The target is a DUF4440 domain-containing protein from Micrococcales.

Target sequence: MTDATAAAIAGELALLDPALRADRDTASRLIDPEFVEVGQGGRLWDHAAILHEFGSASSMPHVMVSEMDARRLADHLVLVTYVSTIENRSVRRSSIWRDSDVGWRVMFHQGTRID

Starting nanobody, numbered sequentially along the chain: DVQLVESGGGLVQAGGSLRLSCAASGFTSRILAMYWGRQAPGKGREWVSGIILNEGFKAYASSVKGRFTISRDNAKNTLYLQMNNLKPEDTALYYCVKVTLRPGSSGGKGNFDYYWGQGTQVTVSS

Computed backbone of the complex, before any changes:
Amino acid sequence: MTDATAAAIAGELALLDPALRADRDTASRLIDPEFVEVGQGGRLWDHAAILHEFGSASSMPHVMVSEMDARRLADHLVLVTYVSTIENRSVRRSSIWRDSDVGWRVMFHQGTRID
Amino acid sequence: DVQLVESGGGLVQAGGSLRLSCAASGFTSRILAMYWGRQAPGKGREWVSGIILNEGFKAYASSVKGRFTISRDNAKNTLYLQMNNLKPEDTALYYCVKVTLRPGSSGGKGNFDYYWGQGTQVTVSS
């Protein structure tokens, strides 16, 4: 695994931490200004919407992450894929991380319910 | 001075088990996560399993699905990897990594600092 894939995995895992999500300065450094998320129900989220959601201080249930892989698509792009599980509900997830002048940032995330 | 010291490696037959430990010492702030990586001879480094320190959320690579379990003893500042049903392809130098948040005012590129140890050898014979 290259340094780029390690950075993308670290960022993905860090964004699961509610304390980091609530830290607006840190969260904004990890989320690309062109960020788009397709939620597991099909709703679209942009950069402003996701930062607002993180800042609302929602509690977060225990999450298990499995099948985590990262693959470098280009010098500045990493694809991260994994399965997240909360109380037997699983979602297959993909993220695209893009290198920038401040480090790697997530620019795309999509979850698809398994079931 | 930050140090990570891995232990628990050794020679084991396929199907066997080992438990790796990573003792962390020295102060760092803003610890986000710790993880295990591995490197087989002549191959690149592979991320294996990680844990998010504040919440204890655990993550696993596809290659170790259902066979490895990561855990942490917060009081001892020690990270563990329980490795079951070991296969010859698990043969590698296993190292632990601590990931900390880089302060925004520190200058330079990147969001994270990485600290890792020298590793512990795991050899799985067929």

All structures and binding outcomes here are computed predictions, with no measurements behind them.

Is predicted binding enhanced by I52L+K109R?

Result: No, greatly diminished. In CDR2, L52 keeps target L13 but loses L16. In CDR3, R109 retains the salt bridge to target D99 but drops a hydrogen bond to the S100 backbone. Both swaps preserve chemical character, so shape may be the problem. The starting design remains the baseline.

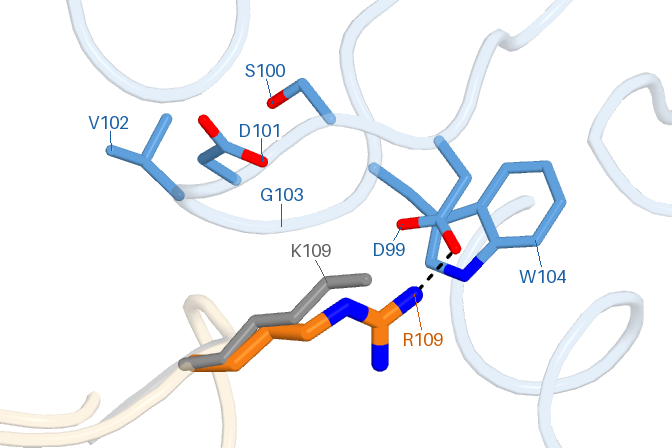
K109R near target D99, S100 and D101, with the old side chain gray, the new one orange and target residues blue. Each close-up shows one of several predicted models, with close polar atoms joined by dashes; some don't hold up in repeat predictions, and the text doesn't count them.

Might E55D+G104F+K109S be expected to bind more poorly?

Result: Yes, much more poorly. The mutant shortens a CDR2 acid near target D17, adds a CDR3 ring near target R29 and removes the lysine paired with target D99. It cannot be placed reliably on the target, leaving the cause unclear.

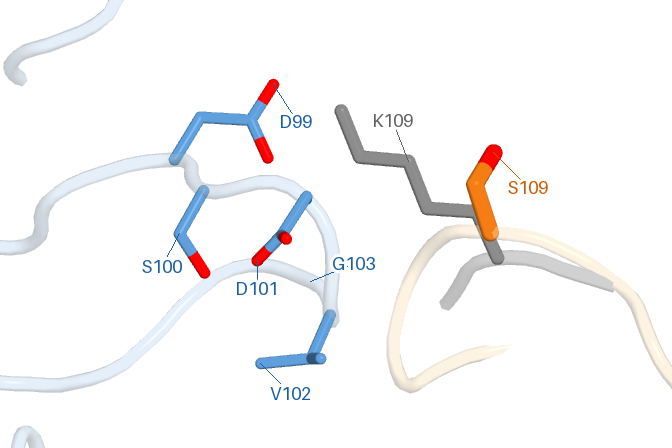
K109S near target D99, S100 and G103.

Gain, loss or no change from L32I+L101N?

Result: A large predicted loss. L32 in CDR1 skims target A14 and L20, while L101 in CDR3 rests against target T26. Polar asparagine may spoil the latter contact, but the modelled complex is too uncertain to tell.

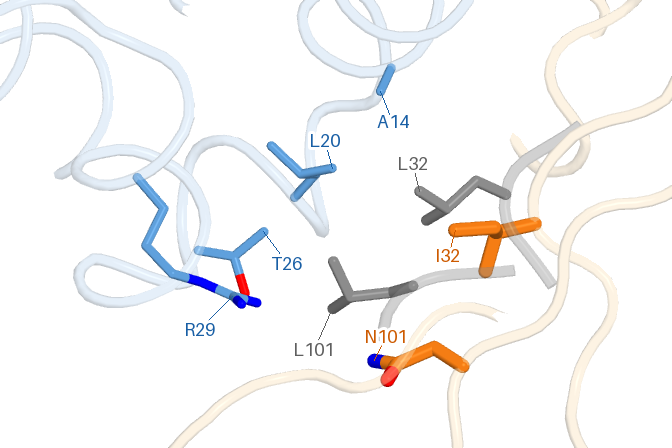
L32I+L101N laid onto the baseline pose, with target A14, L20, T26 and R29.

Briefly: K58F+A59V+P103D and predicted binding?

Result: They impair it severely. In the baseline's CDR2, K58 hydrogen-bonds backbone to backbone with target V65, and A59 nestles against the same residue. P103 in CDR3 grazes target R29. Larger hydrophobic groups might crowd the V65 strand, though no dependable pose emerges to show it.

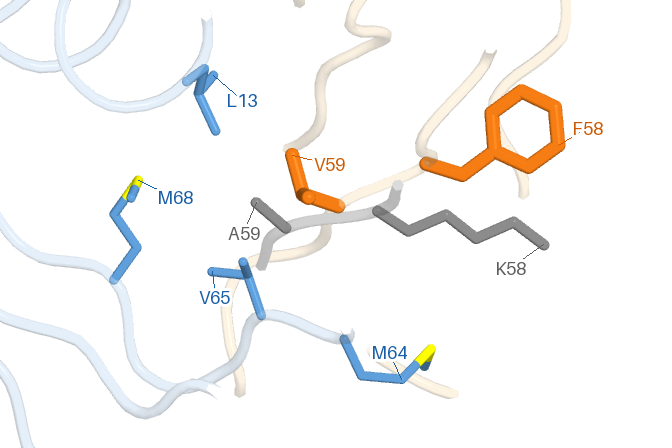
K58F+A59V beside target L13, M64, V65 and M68.

Is G104V+Y114T tolerated without loss of predicted affinity?

Result: Yes, and it even improves. Both mutations lie in CDR3. Valine gives position 104 a side chain to lay against target R29, whose long stem offers a nonpolar surface. T114, like the tyrosine before it, only brushes the helix around target A6. Binder R30 and A33 also gain contacts with target T26 and A10, respectively. This mutant becomes the baseline.

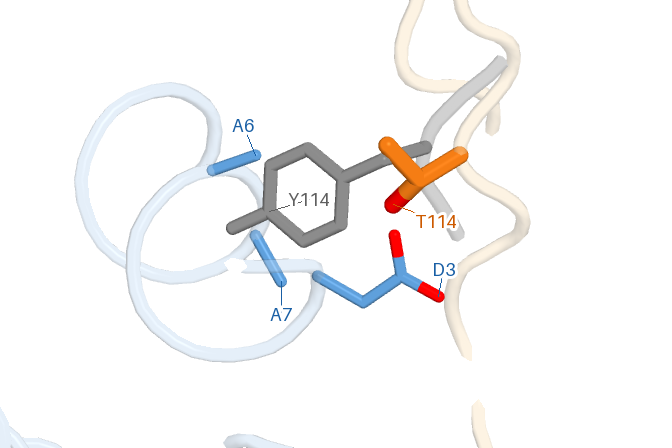
Y114T near target D3, A6 and A7, with the old binder laid onto the new pose.

Up, down or flat: how does A33G+Y35W+L101Y affect predicted binding?

Result: Sharply down. In CDR1, glycine removes the methyl group that met target A10. W35 reaches target A10 and L13 but gives up the tyrosine's contacts with M1, A6 and I9, including a hydrogen bond to the A6 backbone. Y101 trades target R29 for L20. The larger rings may unsettle a close fit against the helices.

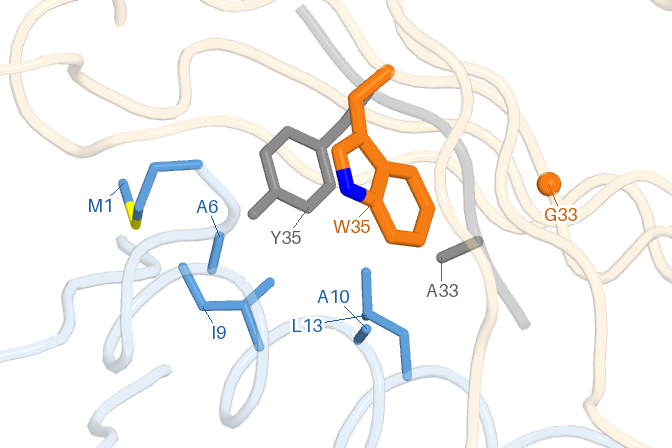
A33G+Y35W beside target M1, A6, I9, A10 and L13.

Is predicted binding enhanced by R30T?

Result: No, essentially unaltered. This CDR1 arginine forms a salt bridge with target D23 and a hydrogen bond with T26, and threonine keeps neither. Such polar contacts may add little because water competes for them. The baseline keeps R30.

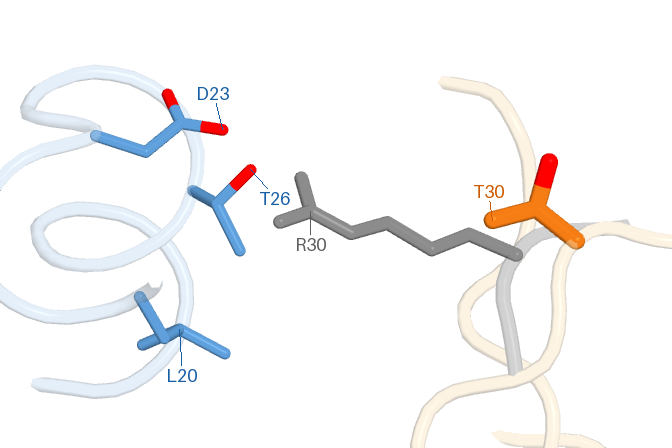
R30T near target L20, D23 and T26.

Might P103L+G110A be expected to bind more poorly?

Result: Yes, far more poorly. L103 leans on target R29, but its CDR3 neighbors L101 and R102 lose their hold there. A110 lacks the backbone hydrogen bond that glycine made with target D101. The loop may need glycine's flexibility, although either mutation could be responsible.

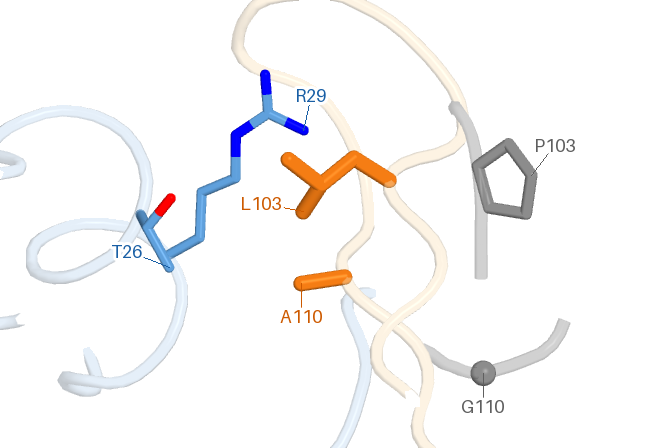
P103L+G110A with target T26 and R29, the old binder laid onto the new pose.

Gain, loss or no change from L101F+K109Q?

Result: A predicted loss. In CDR3, F101 meets target T26 in place of R29. Uncharged Q109 forfeits the lysine's salt bridge, which in this baseline is with target D101. Either the bulkier ring or the missing charge could matter.

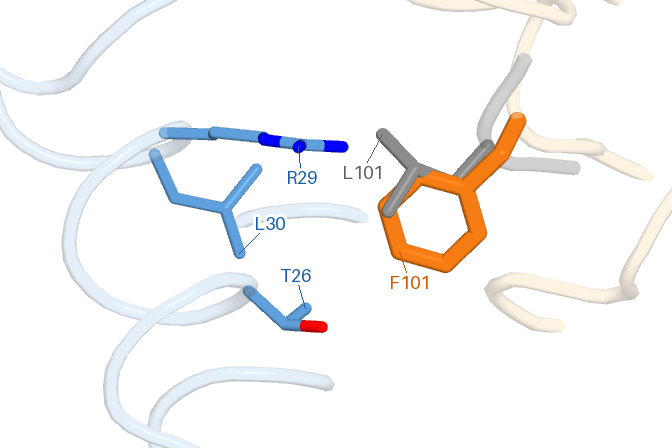
L101F near target T26, R29 and L30.

Briefly: L32I and predicted binding?

Result: It improves it. This CDR1 position touches target A14 both before and after, so the direct contact explains little. Isoleucine branches closer to the backbone and may reseat neighboring CDR2: N54 gains a backbone hydrogen bond with target D17 and contact with A19, while I52 shifts from target L13 to L16. L32I joins the baseline. The gain casts suspicion on its earlier partner, L101N, though that baseline differed.

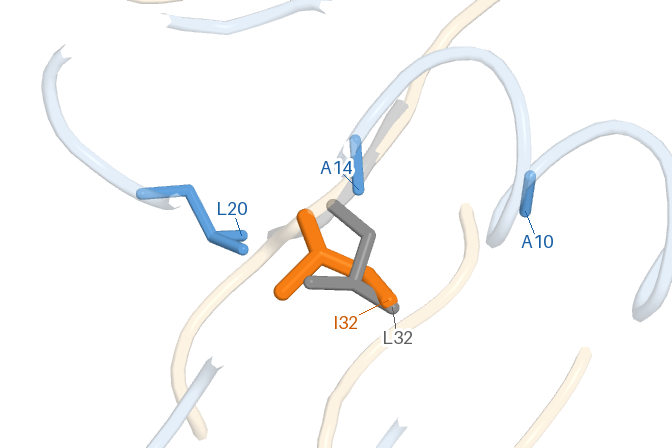
L32I beside target A10, A14 and L20.

Is V104G tolerated without loss of predicted affinity?

Result: No, affinity is predicted to fall. Restoring glycine leaves this CDR3 position only grazing target R29, and binder N54 loses its backbone hydrogen bond with target D17. This reversal isolates valine as useful, perhaps because it both covers R29 and stiffens the loop. V104 stays.

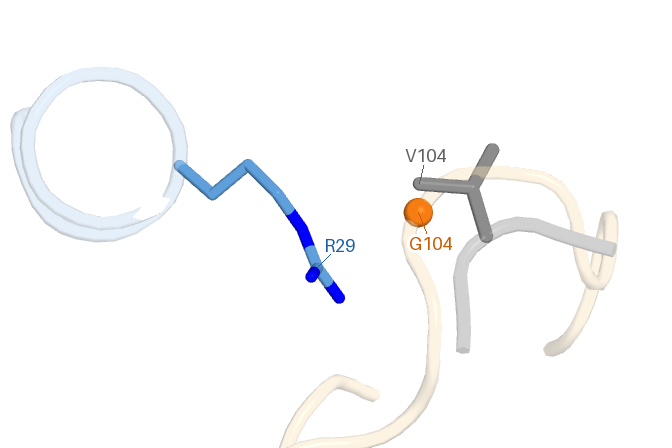
V104G next to target R29.

Up, down or flat: how does Y35F+K109S affect predicted binding?

Result: Flat. In CDR1, F35 loses the hydrogen bond to the target A6 backbone but still contacts M1, A6 and I9, and adds A10. In CDR3, S109 gives up the salt bridge with target D101. Neither polar interaction seems essential, unless opposing effects cancel. The baseline is unchanged.

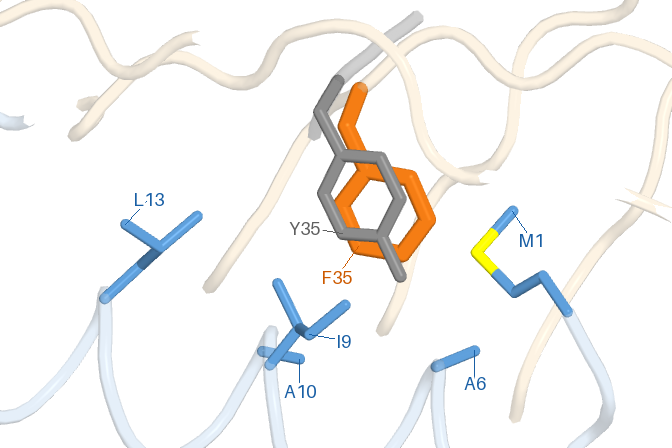
Y35F beside target M1, A6, I9, A10 and L13.

Is predicted binding enhanced by Y35F+F57I+P103L?

Result: Yes, enhanced. F35 lies against target A6, I9 and A10, a largely nonpolar patch suited to a plain ring. In CDR2, I57 leaves target H62 and V63 for L16 and D17, while I52 gains L13 and A14. L103 in CDR3 only skirts target D25, T26 and R29. Closer packing of CDR2 along the helix is a plausible reason, but no mutation is isolated. All three enter the baseline.

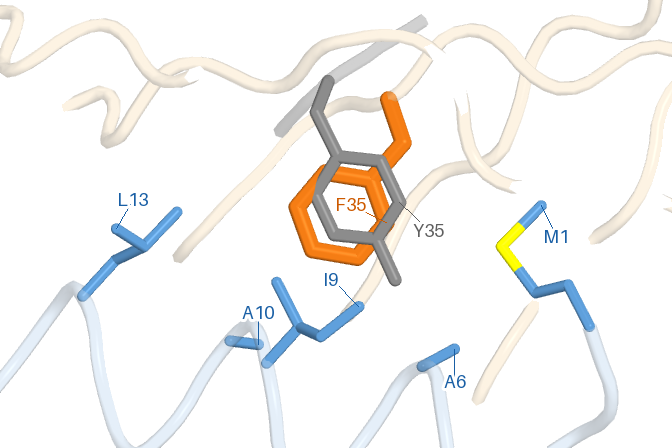
Y35F with target M1, A6, I9, A10 and L13.

Might I57N+L103R+S105E be expected to bind more poorly?

Result: No; binding should be similar. N57 in CDR2 exchanges contact with target L16 and D17 for a hydrogen bond with H62, possibly an even trade. R103 and E105 in CDR3 hardly engage the target, which may be why their charges are tolerated. None is kept.

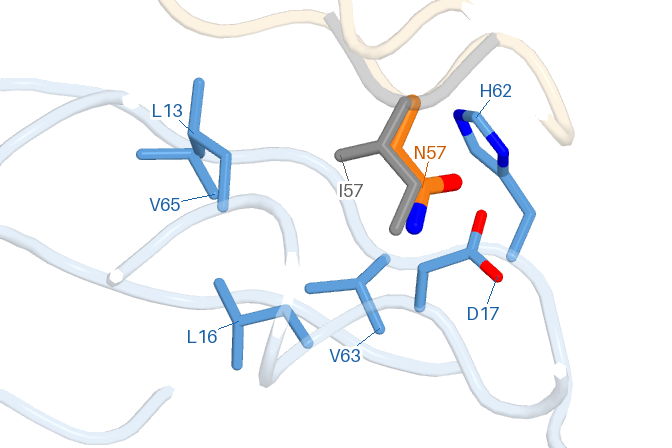
I57N near target L16, D17 and H62.

Gain, loss or no change from I52W?

Result: No predicted change. Tryptophan keeps this CDR2 position's contacts with target L13, A14 and D17, reaches L20 and hydrogen-bonds to D17. However, binder I32, N54 and E55 lose interactions with that same stretch, so the ring may simply take over from its neighbors. I52 stays.

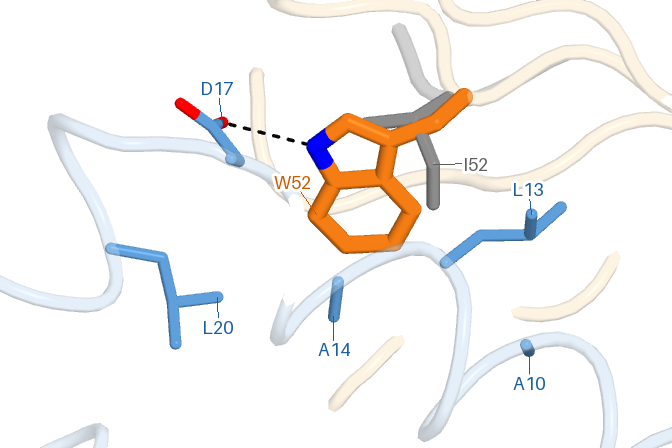
I52W beside target L13, A14, D17 and L20.

Briefly: L101P+S105T+N111S and predicted binding?

Result: They impair it. All three sit in CDR3. P101 loses the leucine's contact with target L30, and T105 makes no lasting contact. S111 lacks asparagine's hydrogen bonds to the backbone of target R29 and W104, perhaps being too short. Binder R102 also loses its backbone hydrogen bond with target R29, suggesting a loosened loop.

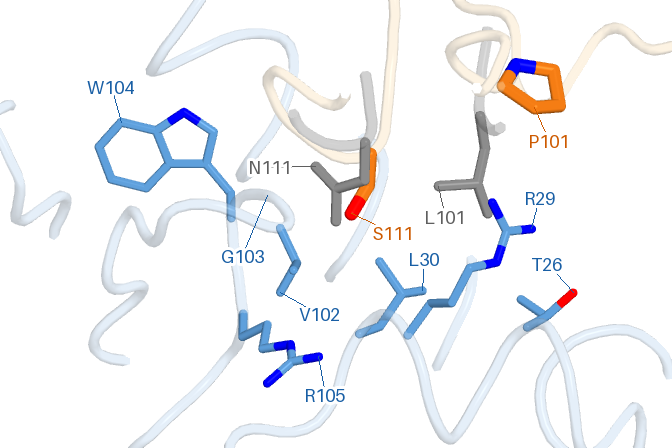
L101P+N111S near target R29, L30, G103 and W104.

Is N54S+I57F tolerated without loss of predicted affinity?

Result: No, affinity is expected to drop. In CDR2, S54 keeps target L20 but loses the hydrogen bond to D17. F57 spreads across target L13, L16, V63 and V65, yet also leaves D17. The wider hydrophobic contact apparently fails to compensate, though the two mutations cannot be separated.

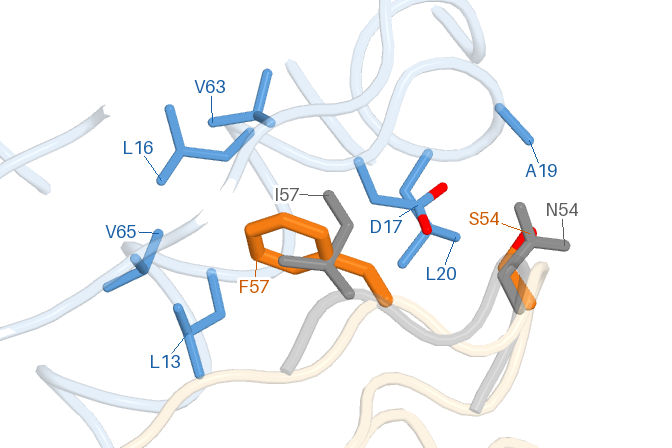
N54S+I57F beside target L13, L16, D17, L20, V63 and V65.

The best design carries L32I+Y35F+F57I+P103L+G104V+Y114T. Its interface is modelled with confidence, and it is predicted to bind far better than the start.

Final sequence: DVQLVESGGGLVQAGGSLRLSCAASGFTSRIIAMFWGRQAPGKGREWVSGIILNEGIKAYASSVKGRFTISRDNAKNTLYLQMNNLKPEDTALYYCVKVTLRLVSSGGKGNFDTYWGQGTQVTVSS

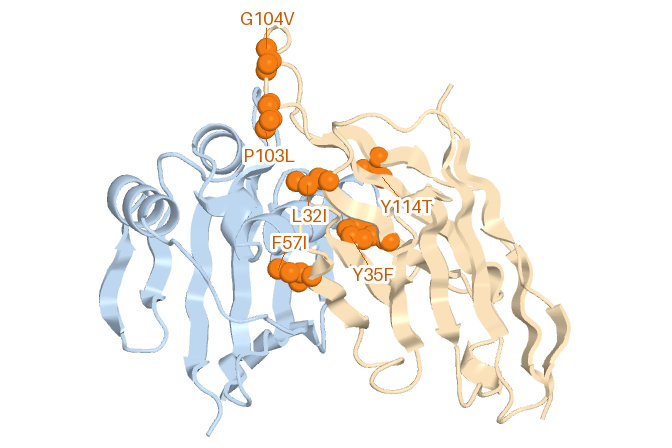
The final complex, with the target pale blue, the binder pale orange and the side chains that differ from the start as orange spheres.

On this target, the predictions favor hydrophobic side chains fitted closely along the helical face from A6 to L20. Binder I32, A33, F35, I52, I57 and F112 provide that cover, with N54 hydrogen-bonding to target D17. In the framework, W47 meets target M1, I9 and M68, while R45 and Y60 make backbone hydrogen bonds with target M1 and the V65–M68 stretch, respectively.

Around target R29, L30 and W104, the predictions favor a CDR3 with leucine at 101, valine at 104 and the backbone-directed hydrogen bonds of R102 and N111. The clearest single-residue preferences are isoleucine over leucine at 32 and valine over glycine at 104. Binder positions 30, 57, 103, 105 and 109 appear more forgiving, and the salt bridges from 30 and 109 look dispensable.

The predictions argue against replacing L101, enlarging A59 or G110, shortening N54 or N111, and combining glycine at 33 with tryptophan at 35. These cautions are tentative, since each comes from mutants carrying several changes. Extra contact alone does not ensure better predicted binding, as I52W shows.